Substitutions in a VH/VL pair modelled on an arginine-rich face of a DUF1854 domain-containing protein

The most distinctive residue of this site was a tryptophan, the only one there, lying on a helix among several arginines. It belonged to a DUF1854 domain-containing protein from the FCB group of bacteria, and the sequence shown may be one domain of that protein. The binder was an antibody Fv, made of a VH and a VL domain. Every structure and every outcome described here was computed, and none was measured.

Target sequence: MNLDAQQIKILKDEQGMKVRLNGETLPVDKVALAFPQSDPDRYVGLLDADGHEIGLIENPDKLDKESQDLLDRALREIYFVPTILEIRSVTSRGTSSQWEVVTDDGDRSFKIPDRDALNGSEAPALTITDESGKRYLIPDYWTMAREDREAIRDLLPDKVVRSRARRGARIR

Starting binder, VH and VL: VH: EVQLQESGPSLVKPSQTLSLTCSVTGDSVSNIDVSWIRKFPGNKLEYMGYIFDDGDAEYHPSLKSRISITRDTSKNQYYLQLNSVTTEDTATYYCASIPKFVWGAGTTVTVSS VL: DIVLTQSPATLSVTPGDSVSLSCRASQSLSNTLHWYQQKSHESPRLLIKYVRALESGIPSRFSGSGSGTDFTLSINSVETEDFGMYFCQQLRAGKMTFGGGTKLEIK

Co-folded model of the target and the binder:
């Protein structure tokens, strides 16, 4: 199912993303990297609405520029995780909170439904998943400025809280 | 706006204790995490230790037996002590706040008889 | 225990050249990798924080990239003011490490 990048075109209209190949235009429901960790710049799969592979693009750099741009934007939406550089505010309302942050990919405003949105499995790192499913990274909670740490202290997973305590230091 | 400045002796004899002070100044001074870093002749940087805003300190393992980092919050000062110095401790010493990415100007210390 | 290995140790270039400086970590990092410039008799100057975020006041000819264990500082069209030492630095859970540095010098 390898597609010749020089003989296809990626398109987008109001009905979504499409691929033109073999004289036909086919709807593309999803794009995915075959090797997102080992080879993230190559082997892009195009999937239809039933989850079947339309084809695989081995080297997207050989696509025309418009097709590359469309594909890159779709892949960034799925795979790029902005890093939070600064927390401007976190405003609680019941269990939910509204976050205003500075990231390495622009300023962001998002809402989380409750503290379970903060994943600390790789403590002291935090991954935050907003209501839309978009993910954000805090690389190391304990290296943040004090005001930023205080903004989210009450939302922290236990594993992150204890990640400093494992070094013999008392947490706050 | 926040500024850090190192102070202390420029010459220390071998086997003595090196004592340095990091003073924090600015329009708005808050509790900060302070690191001590040194630069050896030959332009190699070495992290020495780190003190959190709650007063807990962590030290580089190679220095742990002879280093102490403390603070006095009423004076906005942080302190480095390095015991039993040798000529290999000759370096420029810096204090820094890495969360704020602010560095002091550095103070050069020579260990010599 | 995290070791940062910078290469090359020295890079000789003519102003106007574009260059890349490498920093390799002994363990995967969670984007806690920063880049500094240090000229003789000056304090380290932050260029890039968190892999790719350009510090305010730093020229746009500087950029950072990488992930995991491999990180790069790029300078597009080196200017005479860019010569000096470059260090990568990481901080993870109280373990701060500096790379050995790359000296950027005039050819």
């Amino acid at each position: 199912m390898n597609l010749d990048a020089q003989q296809i075109k990626i398109l987008k209209d109001e009905q979504g993303m499409k691929v033109r190949l073999n004289g036909e235009t086919l709807p593309v429901d999803k794009v995915a990297l075959a090797f997102p960790q080992s080879d993230p710049d190559r082997y892009v799969g195009l999937l239809d609405a039933d989850g079947h592979e339309i084809g695989l693009i081995e080297n997207p750099d050989k696509l025309d520029k418009e097709s590359q741009d469309l594909l890159d934007r779709a892949l960034r939406e799925i795979y790029f995780v902005p890093t939070i550089l600064e927390i401007r505010s976190v405003t609680s309302r019941g269990t939910s909170s509204q976050w205003e942050v500075v990231t390495d990919d622009g300023d962001r405003s998002f809402k989380i439904p409750d503290r379970d949105a903060l994943n600390g499995s790789e403590a002291p790192a935090l991954t935050i998943t907003d209501e839309s499913g978009k993910r954000y990274l805090i690389p190391d909670y304990w290296t943040m400025a004090r005001e930023d740490r205080e903004a989210i202290r009450d939302l922290l997973p236990d594993k992150v809280v204890r990640s400093r305590a494992r070094r013999g230091a008392r947490i706050r | 706006e926040v500024q850090l400045q190192e102070s202390g002796p420029s010459l220390v004899k071998p086997s003595q204790t090196l004592s340095l002070t990091c003073s924090v100044t600015g329009d708005s001074v808050s509790n900060i995490d302070v690191s001590w870093i040194r630069k050896f002749p030959g332009n190699k940087l070495e992290y020495m230790g780190y003190i959190f805003d709650d007063g807990d300190a962590e030290y580089h393992p190679s220095l742990k037996s002879r280093i102490s980092i403390t603070r006095d919050t009423s004076k906005n000062q942080y302190y480095l002590q390095l015991n039993s110095v040798t000529t290999e401790d000759t370096a420029t010493y810096y204090c820094a706040s890495i969360p704020k990415f602010v560095w002091g100007a550095g103070t050069t210390v020579t260990v010599s008889s | 225990d995290i070791v940062l290995t910078q290469s090359p140790a020295t890079l000789s270039v003519t102003p106007g050249d574009s260059v890349s400086l490498s920093c390799r970590a002994s363990q995967s990092l969670s984007n806690t990798l920063h880049w500094y410039q240090q000229k003789s008799h000056e304090s380290p100057r932050l260029l890039i924080k968190y892999v790719r975020a350009l510090e305010s006041g730093i020229p746009s000819r500087f950029s950072g990239s990488g992930s995991g264990t491999d990180f790069t500082l790029s300078i597009n069209s080196v200017e005479t003011e860019d010569f000096g030492m470059y260090f990568c630095q990481q901080l993870r859970a109280g373990k701060m490490t500096f790379g050995g540095g790359t000296k950027l010098e005039i050819k």

Residues are numbered sequentially along each chain as shown, not by an antibody numbering scheme. The tryptophan is Trp142 of the target. Around it lay target residues Arg146, Arg149, Arg164, Arg166 and Arg167, with Thr143, Met144 and Ala145 close by. A second patch, formed by target residues Leu85, Leu137 and Pro139, was less polar. In the starting model, VH faced the arginines with Asp33, Asp53 and Asp54 and with the ring of Phe52, while VL covered the second patch with Asn31, Thr32, Tyr50 and Ala53. VL Arg52 paired with target Asp104.

The first design carried VH Asp33Ser, in CDR-H1. It came out ahead of the starting binder in the prediction and became the working design. Asp33 had formed a salt bridge with target Arg149, and Ser33 made no lasting contact. VH Asp53 kept its own salt bridge to Arg149 but lost one to Arg146, while VH Phe52 now packed against Arg149. One acid facing Arg149 may have been enough, although the contacts do not explain why losing the other should help.

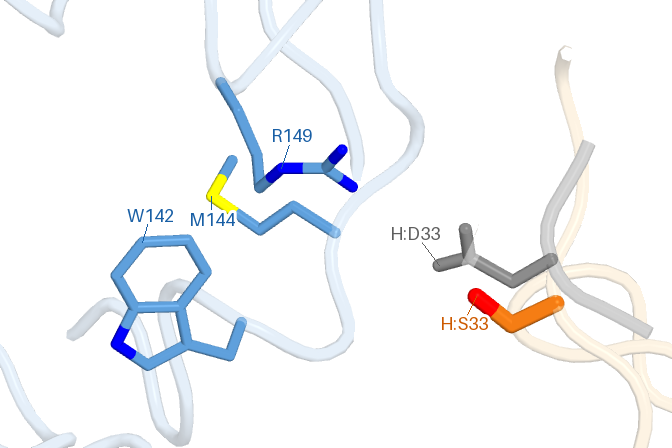
VH Asp33Ser, with the old side chain in gray, the new one in orange and target residues Trp142, Met144 and Arg149 in blue. The close-ups each come from a single predicted structure, whose polar contacts are dashed; the description keeps to bonds found in a majority of the models.

Next, VH Asn31Ile was tried, also in CDR-H1. The prediction placed it level with the working design, which was kept. Both Asn31 and Ile31 made only slight contact with target Arg146, so a change of polarity probably had little to act on here.

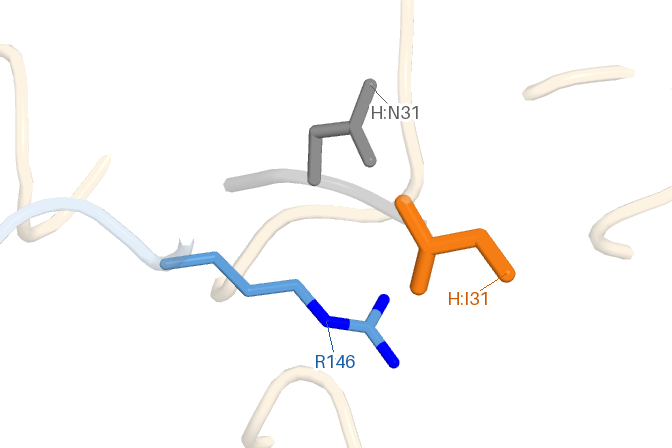
VH Asn31Ile beside target residue Arg146.

VH Pro99Thr changed the tip of CDR-H3. It too came out even, and the working design stayed as it was. Pro99 had rested against target Met144 and Ala145, whereas Thr99 leaned on the neighbouring Thr143. One modest contact seems to have replaced another.

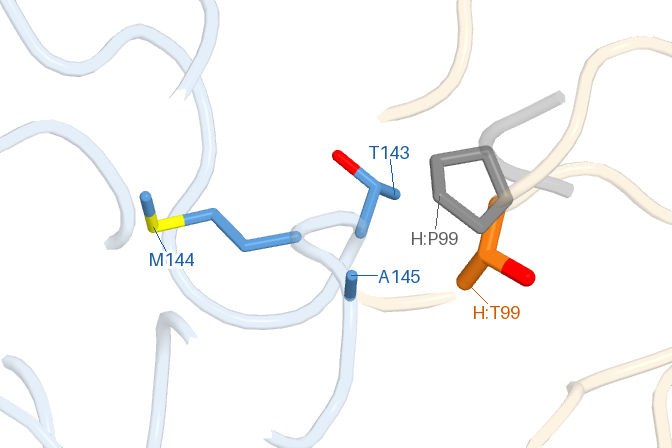
VH Pro99Thr with target residues Thr143, Met144 and Ala145.

The following design held VH Phe52Leu, in CDR-H2. A large predicted loss followed, and the substitution was dropped. Phe52 had packed against target Trp142, Arg149 and Arg164; Leu52 kept only faint contact with Trp142 and Arg164. The likely reason is the loss of a broad aromatic ring, which suits both a tryptophan and the flat end of an arginine.

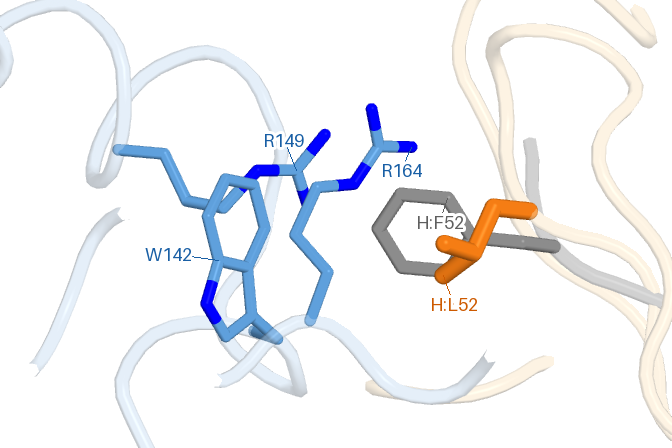
VH Phe52Leu with target residues Trp142, Arg149 and Arg164.

Two substitutions came together in the next design: VH Asp56Lys in CDR-H2 and VL Ser30Asp in CDR-L1. It fell far behind in the prediction and was not carried forward. Asp56 had formed a salt bridge with target Arg164, while Lys56 only brushed Ala169. VL residue 30 touched Ala125, Leu137 and Pro139 lightly before and after, but its slight contact with Glu122 disappeared. Each new charge sat near target residues of like charge, which probably counted against the pair, though neither share can be separated.

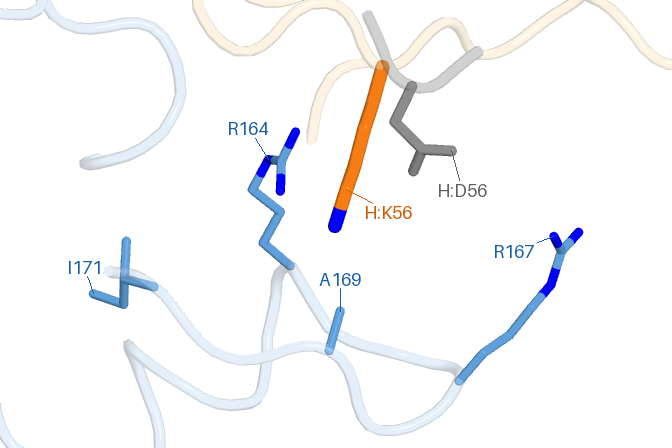
VH Asp56Lys with target residues Arg164, Arg167, Ala169 and Ile171.

VL Tyr50Leu altered CDR-L2. The predicted loss was large, and the working design remained in place. Tyr50 had packed against target Thr83, Leu85 and Pro139. With Leu50, the model gave no reliable position for the residue, so its new contacts cannot be read. Leucine is greasy but lacks the ring, which suggests that oily character alone was not sufficient.

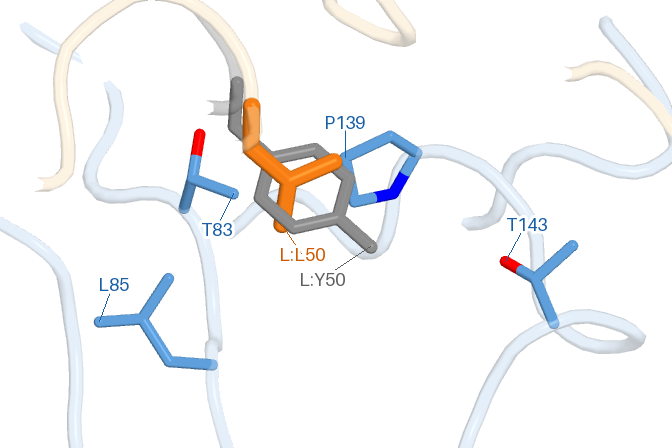
VL Tyr50Leu with target residues Thr83, Leu85, Pro139 and Thr143.

VH Asp53Gln, in CDR-H2, was then paired with VL Ala93Arg, in CDR-L3. This design was predicted to be far behind, and neither substitution was kept. Asp53 had held a salt bridge with target Arg149, and the backbone of VL Ala93 had hydrogen-bonded to target Asp140. Neither replacement was placed with confidence. Glutamine has no charge with which to answer Arg149, but the effect of Arg93 cannot be told apart from it.

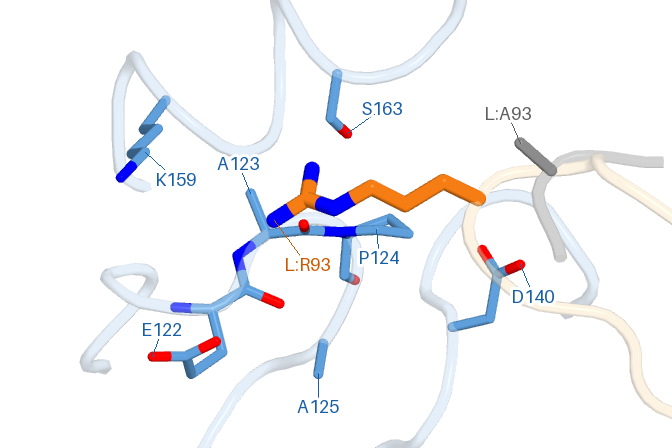
VL Ala93Arg, laid onto the earlier design's pose, with target residues Glu122, Ala123, Pro124, Ala125, Asp140, Lys159 and Ser163.

The next design combined VH Asp53Tyr with VH Asp56Gly, both in CDR-H2. Again there was a large predicted loss, and the working design did not change. The two acids had formed salt bridges with target Arg149 and Arg164 respectively, and the model could not settle either replacement. Removing two negative charges from an arginine-rich surface is a plausible cause, with no way to divide the blame.

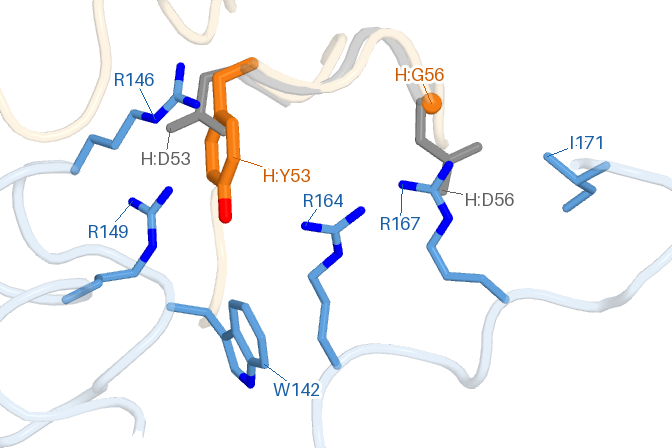
VH Asp53Tyr and Asp56Gly, laid onto the earlier design's pose, with target residues Trp142, Arg146, Arg149, Arg164, Arg167 and Ile171.

VH Asp53Tyr returned, this time with VH Asp56Tyr. The design came out far behind, and both substitutions were set aside. The same salt bridges to target Arg149 and Arg164 were at stake, and neither tyrosine had a dependable position. Aromatic rings evidently did not make up for the two missing charges in the prediction.

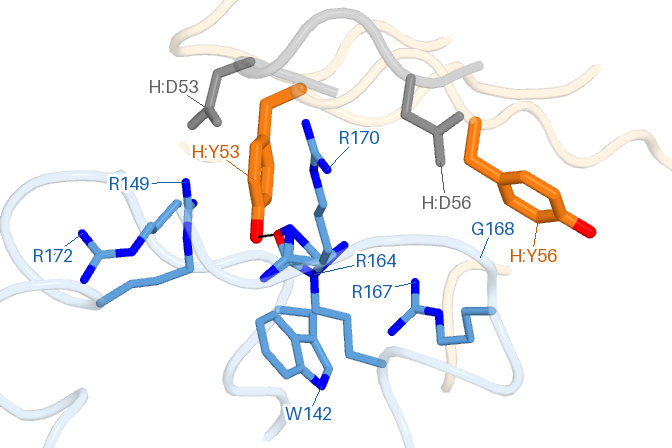
VH Asp53Tyr and Asp56Tyr with target residues Trp142, Arg149, Arg164, Arg167, Gly168, Arg170 and Arg172.

VL Tyr50Lys brought a different side chain to the CDR-L2 position already tested with leucine. The prediction put it far behind, so Tyr50 stayed. The packing of Tyr50 on target Thr83, Leu85 and Pro139 was again the contact at risk, and Lys50 had no reliable placement. Like leucine, lysine is long enough to reach out but has no ring.

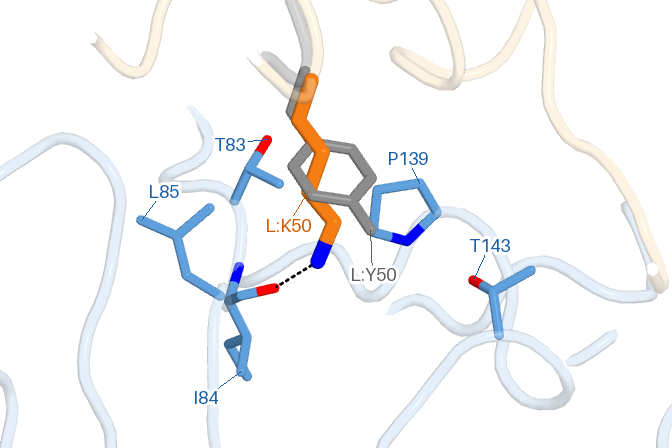
VL Tyr50Lys with target residues Thr83, Ile84, Leu85, Pro139 and Thr143.

In CDR-H2, VH Phe52Glu was joined by VH Asp53Glu. The pair came out behind, though not by the widest margin, and was not adopted. Glu52 formed salt bridges with target Arg164 and Arg166 but gave up the packing of Phe52 on Trp142 and Arg149. Glu53 kept the salt bridge to Arg149 and also packed on Arg146. Elsewhere, VH Asp56 lost its salt bridge to Arg164. The added charge may not have repaid the lost ring, but the two substitutions were not tested apart.

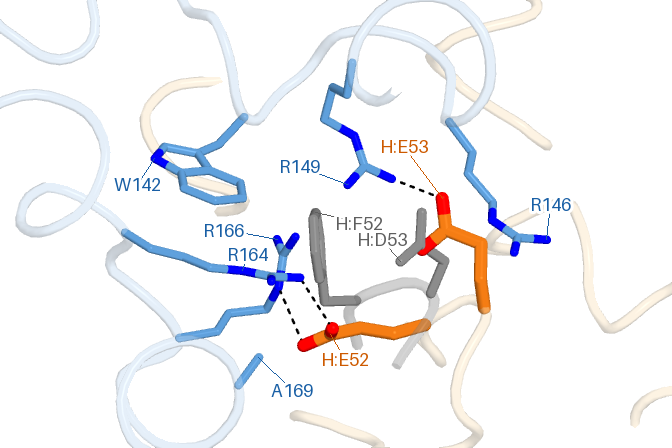
VH Phe52Glu and Asp53Glu with target residues Trp142, Arg146, Arg149, Arg164, Arg166 and Ala169.

VH Pro99Asn, in CDR-H3, was combined with VL Tyr50Leu, in CDR-L2. A large predicted loss resulted, and the working design was retained. Pro99 had packed on target Met144 and Ala145, and Tyr50 on Thr83, Leu85 and Pro139; neither new residue was placed reliably. Tyr50Leu alone had already given a loss of this order, so the design says little about Asn99.

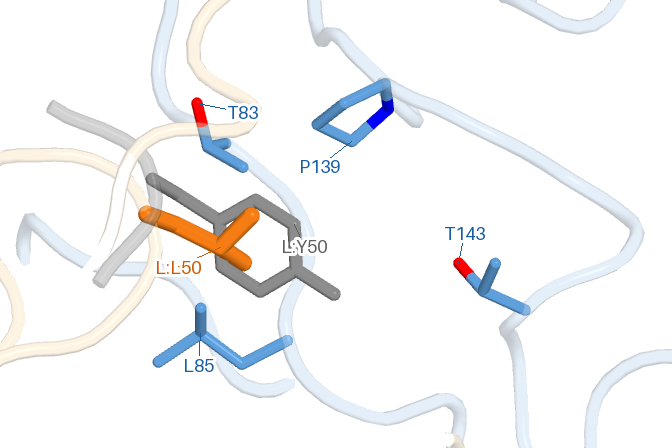
VL Tyr50Leu, from the design that also held VH Pro99Asn, with target residues Thr83, Leu85, Pro139 and Thr143.

VL Ser30Thr made a small change in CDR-L1. It gave a predicted gain and was carried forward in the new working design. Ser30 had made only light contacts, whereas Thr30 packed on target Glu122 and Ala125 and its side chain hydrogen-bonded to the backbone of Pro139. Threonine keeps serine's hydroxyl and adds a methyl group, which probably suited this shallow spot.

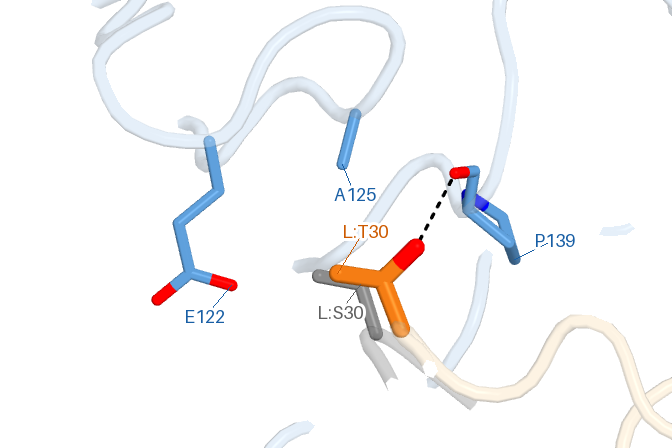
VL Ser30Thr with target residues Glu122, Ala125 and Pro139.

VH Asp54Ile, in CDR-H2, came with VL Arg92Lys, in CDR-L3. The design was behind in the prediction, and the working design stood. Asp54 had formed a salt bridge with target Arg164, and Ile54 made no lasting contact. VL Arg92 had lightly touched Ala123, Pro124 and Asp140, and Lys92 touched nothing steadily. The whole pose also shifted, and VH Asp56 lost its salt bridge to Arg164. An oily side chain facing arginine is a poor exchange for an acid, yet the pairing and the shift leave the cause uncertain.

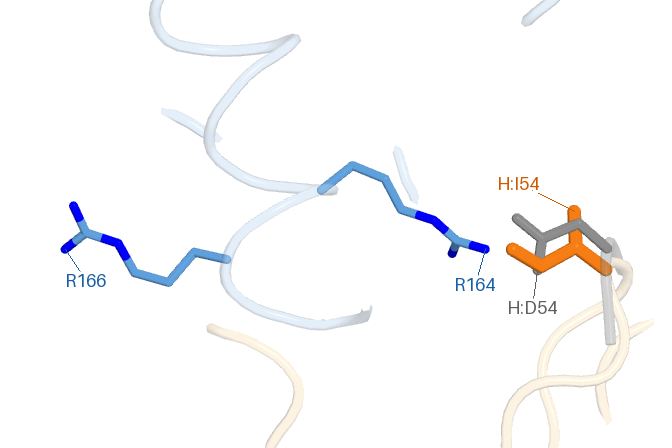
VH Asp54Ile with target residues Arg164 and Arg166.

VH Glu58Gln, in CDR-H2, and VH Ile98Thr, in CDR-H3, were introduced together. This design came out ahead, and both substitutions entered the working design. Glu58 had made no steady contact, while Gln58 lightly touched target Arg164 and Ala165. Residue 98 packed on target Thr143 both before and after. These changes are too small to explain the gain, and it cannot be assigned to either substitution.

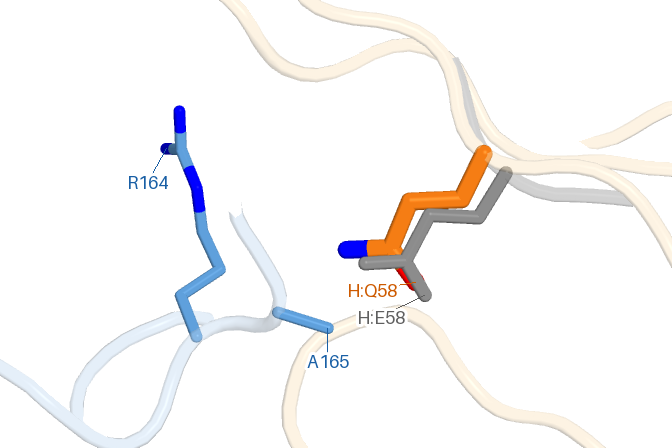
VH Glu58Gln with target residues Arg164 and Ala165.

VH Phe52Trp then placed a larger ring in CDR-H2. The outcome was a tie, and Phe52 was kept. Phe52 was packing on target Arg164 at this stage; Trp52 packed on both Arg164 and Trp142. Meanwhile VL Tyr50 lost its contact with Leu85, and VL Ala93 its contact with Pro124. The extra aromatic surface may have been offset by these losses.

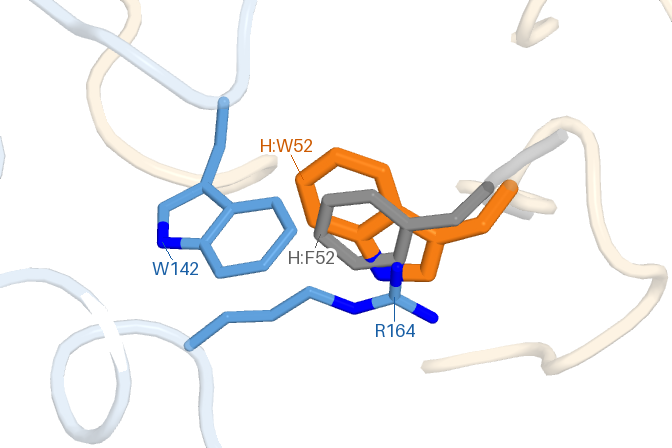
VH Phe52Trp with target residues Trp142 and Arg164.

The best design overall therefore carried VH Asp33Ser, Glu58Gln and Ile98Thr with VL Ser30Thr. Its predicted gain over the starting binder was large, and its interface was modelled with confidence.

Best binder, VH and VL: VH: EVQLQESGPSLVKPSQTLSLTCSVTGDSVSNISVSWIRKFPGNKLEYMGYIFDDGDAQYHPSLKSRISITRDTSKNQYYLQLNSVTTEDTATYYCASTPKFVWGAGTTVTVSS VL: DIVLTQSPATLSVTPGDSVSLSCRASQSLTNTLHWYQQKSHESPRLLIKYVRALESGIPSRFSGSGSGTDFTLSINSVETEDFGMYFCQQLRAGKMTFGGGTKLEIK

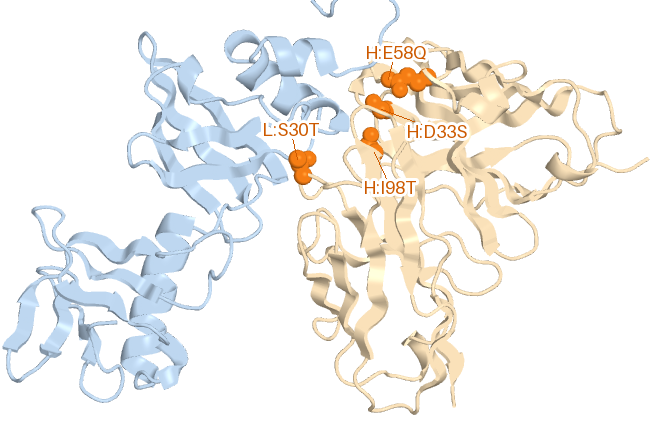
The whole final complex, with the target in pale blue, the binder in pale orange and the side chains that differ from the start as orange spheres.

The predictions favored a binder that met this target in two ways. Against the arginines, CDR-H2 of VH supplied acids: in the best model Asp53 paired with target Arg149, Asp54 with Arg164 and Arg166, and Asp56 with Arg164. Every design that replaced one of these with a neutral or positive residue came out behind, but always alongside another substitution, so the worth of each acid remains an inference. More acid was not always better, since Asp33 was replaced with a predicted gain. Between these charges, VH position 52 called for an aromatic ring: phenylalanine and tryptophan were level, leucine was far behind, and glutamate was behind in a paired test.

Over the less polar patch, VL Tyr50 was the clearest requirement, as both leucine and lysine brought large predicted losses. Beside it, VL position 30 favored threonine, small and able to hydrogen-bond; aspartate there was tested only within a losing pair. VL Arg52, never varied, kept its salt bridge to target Asp104. VH positions 31 and 99 tolerated the single substitutions tried. What the predictions advised against was positive charge facing the arginines, loss of the CDR-H2 acids, and loss of the ring at VH 52 or VL 50.